The target, a bacterial FkbM family methyltransferase, posed a problem of mixed chemistry: hydrophobic side chains, charged groups and backbone hydrogen-bonding sites lay close together on its strands, helices and loops. All structures and outcomes here were computed by a predictive model, and none was measured in an assay.

Target sequence: MTGGGVLAFEAQERLFYALAGNIAINNCFNARAIHAAIGNPEKNQNELEILTPDYTQKASFGSLELKSQNNNEFIGQIPQKKEKVPYLKLDNFNFKRLDLIKIDVEGMEQEVILGCLNHIKTFKPILQIEIIKSNIQDIINILENLEYEIFQSGINILAIYKADPVINHLRSSNP

Starting minibinder, 74 residues: SEPLREVAQIFLQDSDAAFIVPDPETAGVSRALLVFLTLRLQARARGATPEEERRYEAIISSVERELRELEEAQ

Predicted structure:
């Protein structure tokens, strides 16, 4: 069936279990979740080390005088732990069609785009990007060089290939 | 169209990356539907008012009607 589907990636194990559970509970038979990080791996780079909150440890909140268990740290810090996850690039997936890519990868947005350049040039998908801790102008420049029109609202970018008729729907609706 | 709406709602709300591959023969209207579904989710994340929610729902319903008409013509 060529009716559509979703391939979703979540690097954090707890969040991946929640995503996979959502797919199962809601009977989303055209959806798959992959426990991995997406970006632009170097040659022979098969894994990415990420920091995730360690919710099994106590942390102090709302006190200016309490020290964390990590010595010399103050409130607002949550202990972290290291996890290794598969590190993949989207260009290595064999898509026959690709209509939209949602990018929400705190600090690695540019790497996701660079690891997907061939698919972006081939399929000209709509790009929905939440930019956190990355240089938004560098991302905009890359997309404009690919002939994308940029619609920005705060940290969110919606990028649409300029010849895509979808732009007409967006302008007439002024959301 | 209904399956696309449900799937988009789950993944565009909760996932870090998602890919939706609609039917190529109605891709222009299906892509428009995807855009408005994503915009509604972004507005919800920023605390959209009930009026904004109704506006998006009206747009989405209109695009879904357009999609149904194209599918019936095929």

Each mutant was made from, and compared with, the parent sequence, meaning the best design so far. Mutations always refer to the binder.

L39E replaced a leucine in the second helix that lay against target Leu158 and Pro175. This mutant was predicted to bind far more loosely. It had no reliable modelled placement, though a charge plausibly suited that nonpolar contact poorly.

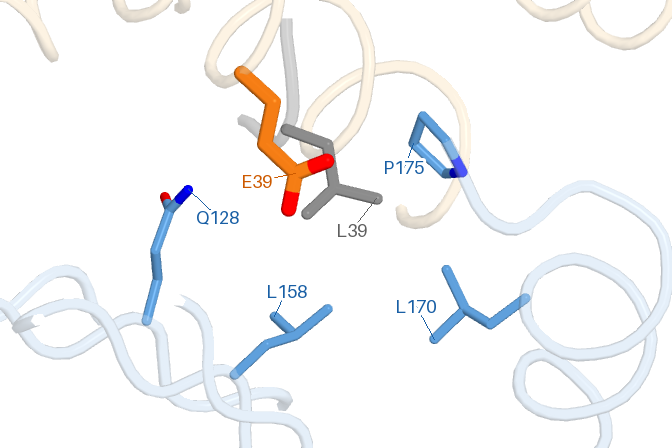
L39E with target Gln128, Leu158, Leu170 and Pro175; the old side chain is gray, the new one orange and target residues blue. Here and below, any dashes link polar atoms that lie close in one sampled model; the text goes by what most predictions agree on, which may be fewer bonds.

A17F enlarged a strand alanine that grazed target Leu7, Ala8 and Lys102. The predicted result, in short: likely no change. The ring reached target Phe9, Ile38, Val112 and their neighbours, while binder Val7 lost target Val6, perhaps offsetting the gain.

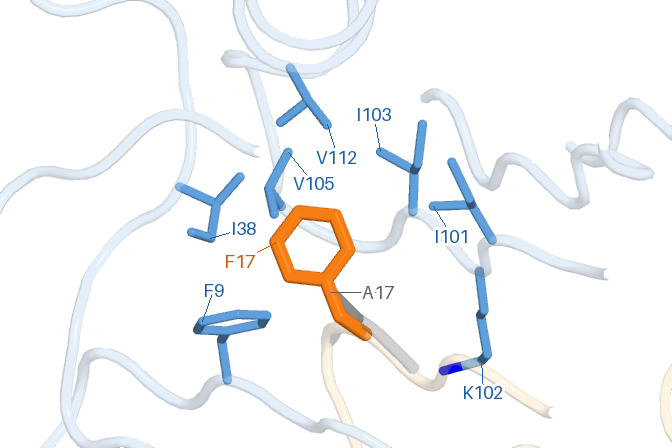
A17F with target Phe9, Ile38, Ile101 and Val112.

F11N and F36V removed two helical aromatics, one against target Val6, Leu19 and Ile23, the other against target His169, Leu170 and Pro175. Computed binding was much lower. No dependable pose emerged; lost hydrophobic burial at either position could have been responsible.

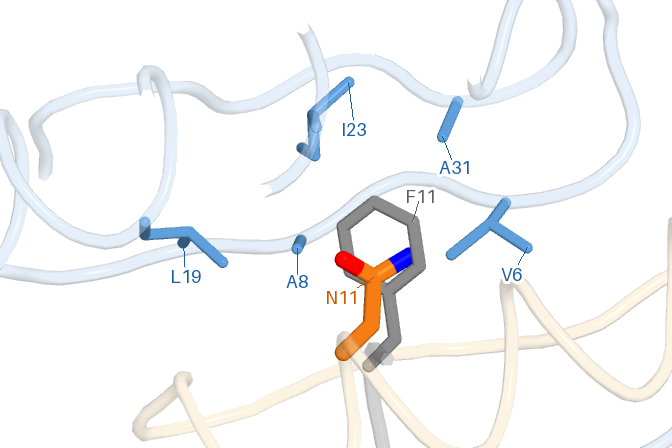
F11N with target Val6, Leu19 and Ile23.

V21D changed a loop residue whose backbone bonded to target Arg97, and Q42Y a second-helix residue touching target Gln128 and Asn156. The pair was predicted to bind more loosely. Its placement was uncertain, leaving the cause unresolved.

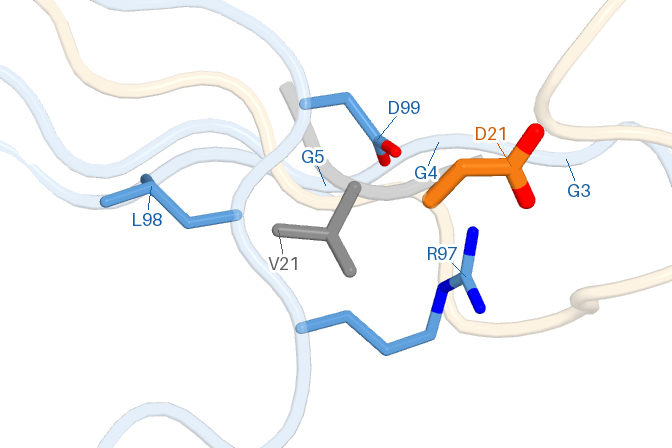
V21D with target Arg97, Leu98 and Asp99.

A18Y and I20L altered strand residues that brushed target Leu7 and Gly5, respectively. The short version from the model: likely much worse binding. Without a trustworthy pose, crowding along the strand was only a guess.

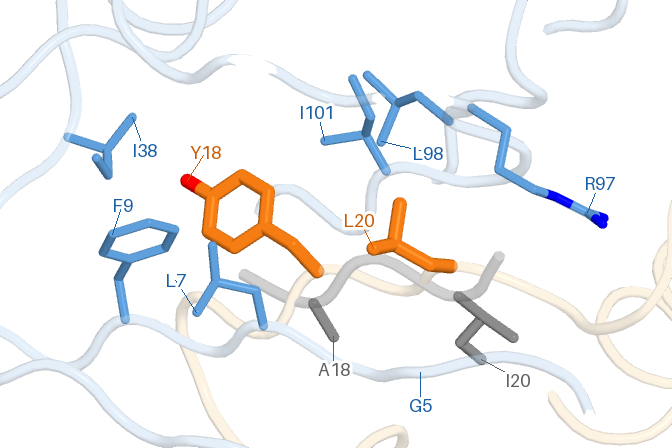
A18Y and I20L with target Gly5, Leu7, Phe9 and Leu98.

I20L was next paired with S15L, at a strand serine whose backbone bonded to target Lys102. Predicted binding was much lower, with no settled pose. Leu20 was common to this mutant and the previous one, but was never tested alone.

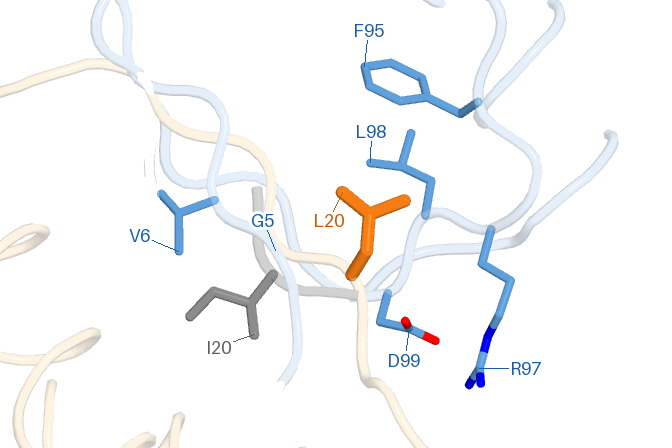
I20L with target Gly5, Phe95 and Arg97.

R31A removed a second-helix arginine that formed salt bridges with target Asp99 and Asp164. The mutant was expected to bind far more loosely. It could not be placed reliably, suggesting that the charge pairing helped position the helix.

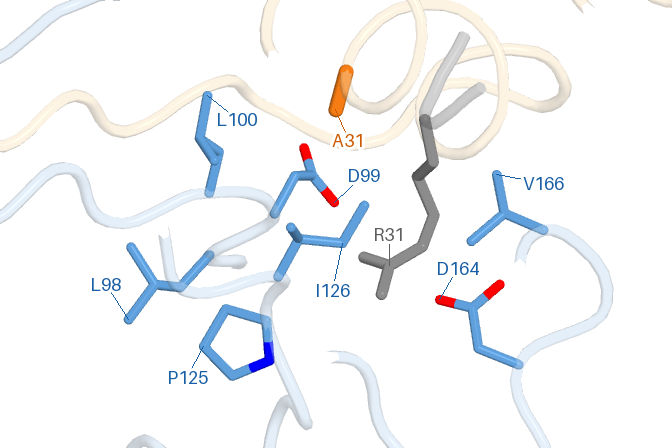
R31A with target Asp99, Ile126 and Asp164.

P24E replaced a loop proline against target Arg97, and I59S a third-helix isoleucine against target Ser173. The prediction in brief: likely no change. Glu24 only skimmed the arginine, while Ser59 hydrogen-bonded to the target serine, possibly compensating for lost packing.

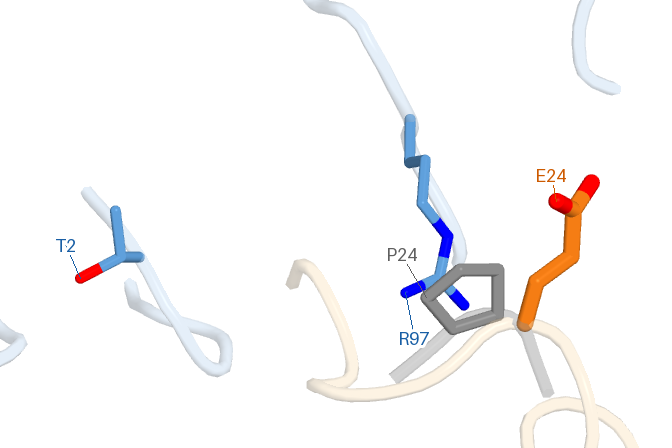
P24E with target Thr2 and Arg97.

D16V replaced a strand aspartate in slight contact with target Phe9 and Asp104, while V21A trimmed the loop residue bonded to target Arg97. Computed binding was much higher, and this mutant replaced the start as the parent sequence. The pose shifted: Val16 paired its backbone with target Phe9 and nestled against that residue, Ile38 and Val112, while the Ala21 backbone added a bond to target Asp99. Removing a charge beside a hydrophobic pocket probably helped, although neither mutation was isolated.

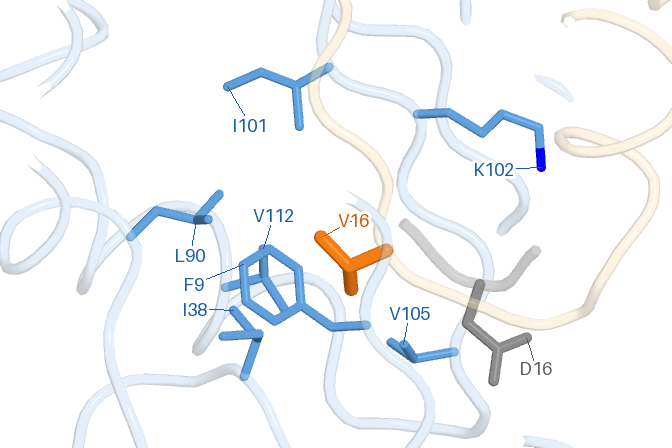
D16V with target Phe9, Ile38 and Val112.

E6V and F11E changed the first helix, where Glu6 touched target Asn26 and Phe11 now rested on target Leu100 and Lys102. This mutant was predicted to bind far more loosely. Binder Val6 reached target Cys28, but Glu11 merely grazed target Leu19, and the helix lost target Phe29. As with F11N, losing the ring was a plausible but unisolated cause.

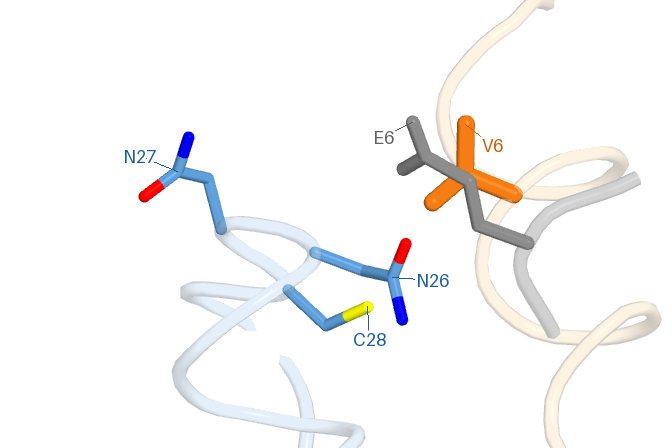
E6V with target Asn26, Asn27 and Cys28.

F19Y added a hydroxyl to a strand residue that lay on target Leu100 and paired with the backbone there and at Asp99. The modelled outcome, briefly: likely no change. Tyrosine kept those contacts, so the hydroxyl appeared to be tolerated.

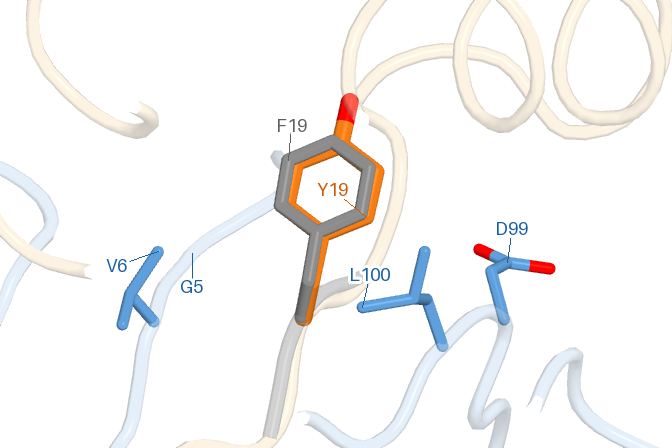
F19Y with target Asp99 and Leu100.

I10V shortened a first-helix residue against target Ile23, and V16F enlarged the valine in the target's Phe9 pocket. Predicted binding was lower. Val10 added target Cys28 and Phe16 added target Leu90, Ile101 and Ile103, but binder Pro3 and Val7 left target Phe29. Deeper packing may have come at the first helix's expense.

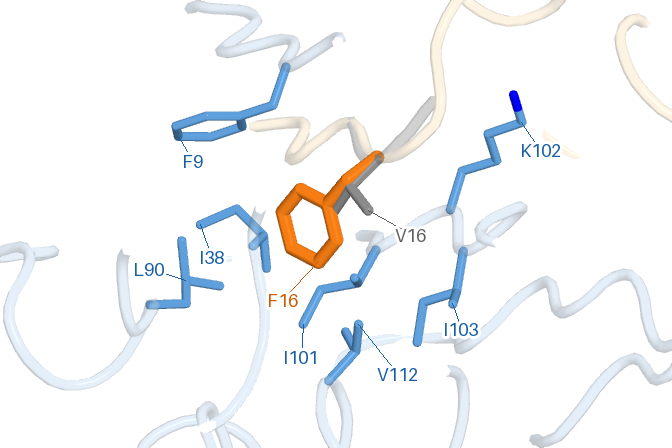
V16F with target Phe9, Leu90, Ile101 and Ile103.

L39E was tried on the current parent sequence, where Leu39 only brushed target Gln128. The mutant was predicted to bind more tightly and was carried forward. Glu39 hydrogen-bonded to target Ser153, and binder Gln42 gained target Ile155. The earlier pose shift had apparently moved this position from nonpolar to polar surroundings, which would explain the same mutation's opposite outcomes.

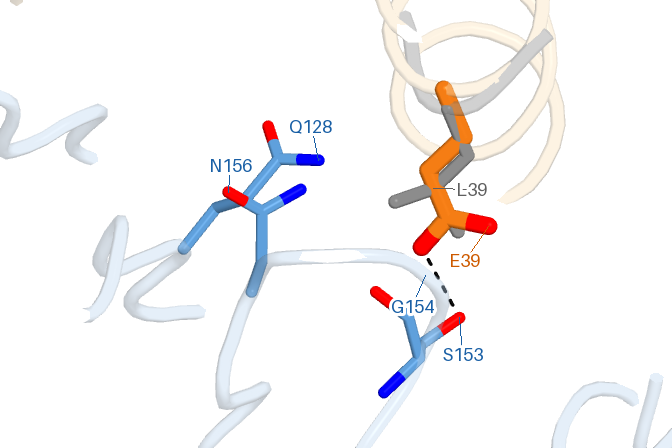
L39E with target Gln128, Ser153 and Asn156.

A18F enlarged a strand alanine paired with target Leu7 and touching Phe95; P24Q replaced the proline on target Arg97. In short, the model indicated likely worse binding. Phe18 added target Leu90, Leu98 and Ile101, but Gln24 scarcely reached the arginine. Binder Val16 lost its packing on target Phe9, and Glu39 its bond to target Ser153, so the ring may have displaced useful contacts.

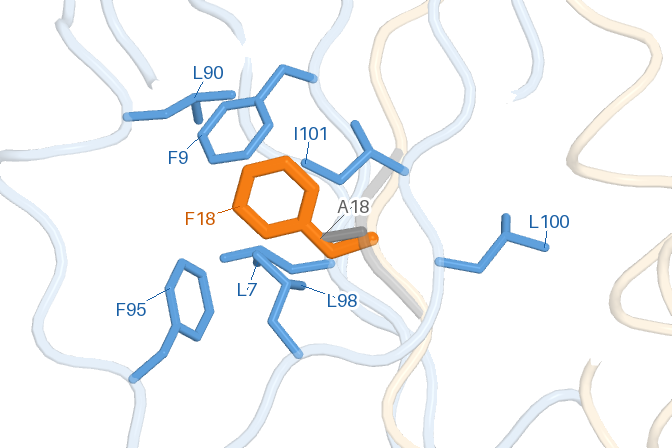
A18F with target Leu7, Leu90, Phe95 and Ile101.

F19S removed the ring lying on target Leu100, and R55Y changed a third-helix arginine touching target Pro175. Computed binding was much lower. Ser19 kept the backbone bonds without the packing, Tyr55 found no consistent partner, and the second helix lost target Ile155. Since tyrosine was tolerated at position 19, a ring there probably mattered, though R55Y could have contributed.

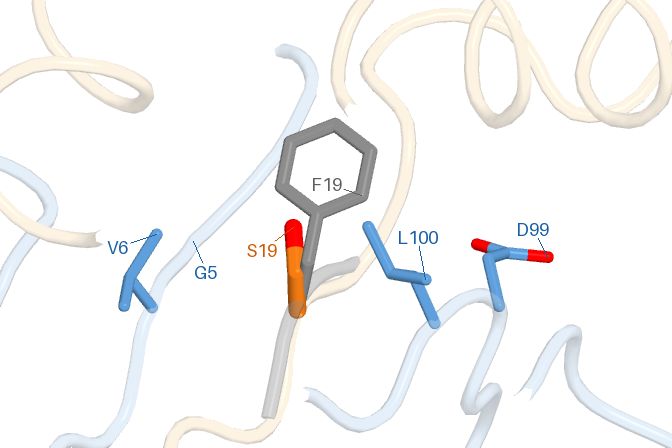
F19S with target Val6, Asp99 and Leu100.

D14S replaced a loop aspartate close to target Asp104 and Glu130, while A32L enlarged a second-helix alanine just reaching target Val166 and Leu170. This mutant was predicted to bind more tightly and became the parent sequence. The Ser14 backbone bonded to target Lys102, and Leu32 settled against target Val166, His169 and Leu170. Relief of charge repulsion, fuller hydrophobic packing or both could explain the gain.

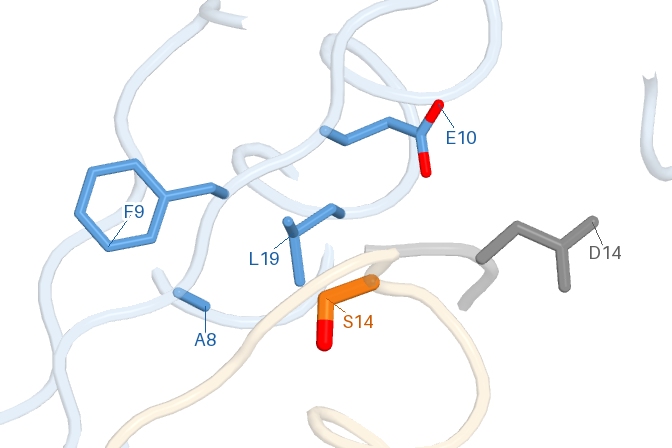
D14S, with the old binder laid onto the new pose, beside target Ala8, Phe9, Glu10 and Leu19.

S14L then replaced the serine bonded to target Lys102. The short version of the prediction: likely worse binding. Leu14 lost that bond and leaned on target Ala8 and Leu19, while binder Ile10 and Gln13 lost hold of the latter. The bulkier residue seemed to compete with its own neighbours.

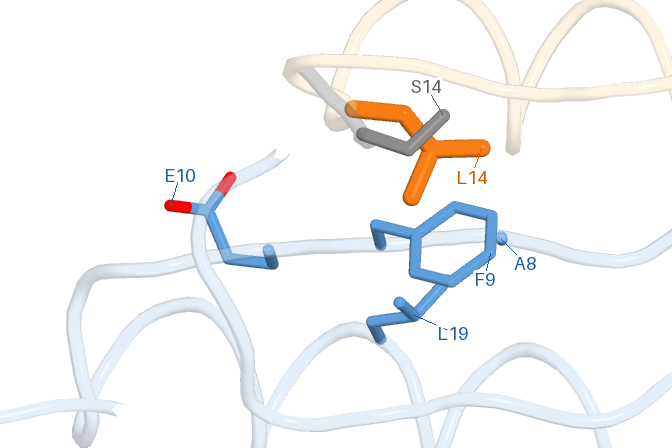
S14L with target Ala8 and Leu19.

I20A shortened a strand isoleucine that touched target Gly4, Phe95 and Arg97 and paired with Gly5. Predicted binding was steady. Ala20 retained the backbone pairing and the arginine contact, suggesting that bulk was dispensable here.

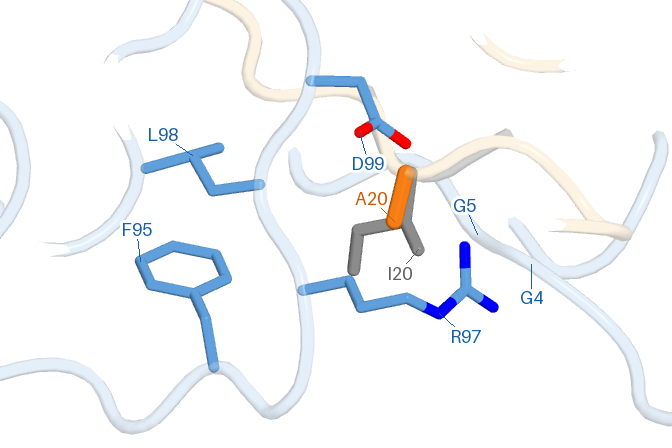
I20A with target Gly4, Gly5, Phe95 and Arg97.

The best design overall carried D14S, D16V, V21A, A32L and L39E. It had a confidently modelled interface and was predicted to bind far better than the start.

Final sequence: SEPLREVAQIFLQSSVAAFIAPDPETAGVSRLLLVFLTERLQARARGATPEEERRYEAIISSVERELRELEEAQ

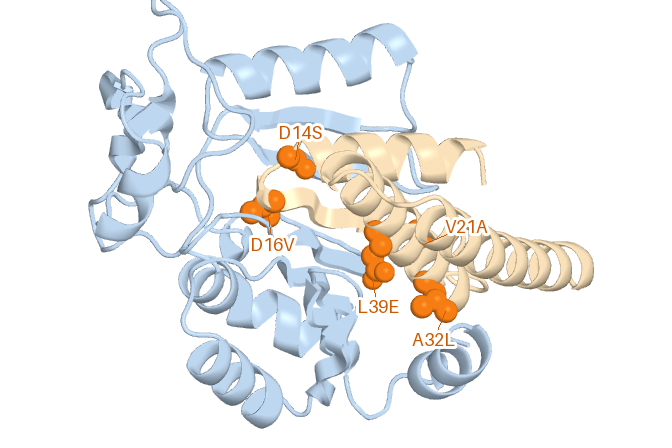
The whole final complex, with the target pale blue, the binder pale orange and side chains that differ from the start as orange spheres.

The predictions favored a binder whose strand, positions 15 to 20, paired its backbone with target Gly5, Leu7 and Phe9 on one side and Asp99, Leu100, Lys102 and Asp104 on the other. Preferred designs had a small uncharged residue at 14, a compact hydrophobe at 16, alanine at 18 and 21, and aromatics at 11 and 19 against target Leu100. On the second helix, they had Arg31 beside target Asp164, Leu32 against target Val166 and Leu170, and Glu39 only once the pose brought it near target Ser153.

The predictions disfavored acids at binder positions 14, 16 and 21, leucine at 14 or 20, and loss of Arg31 or either aromatic, although many of these inferences rested on paired mutations. Large rings at 16 to 18 were also unrewarding: even when they reached more of the target, computed binding did not improve.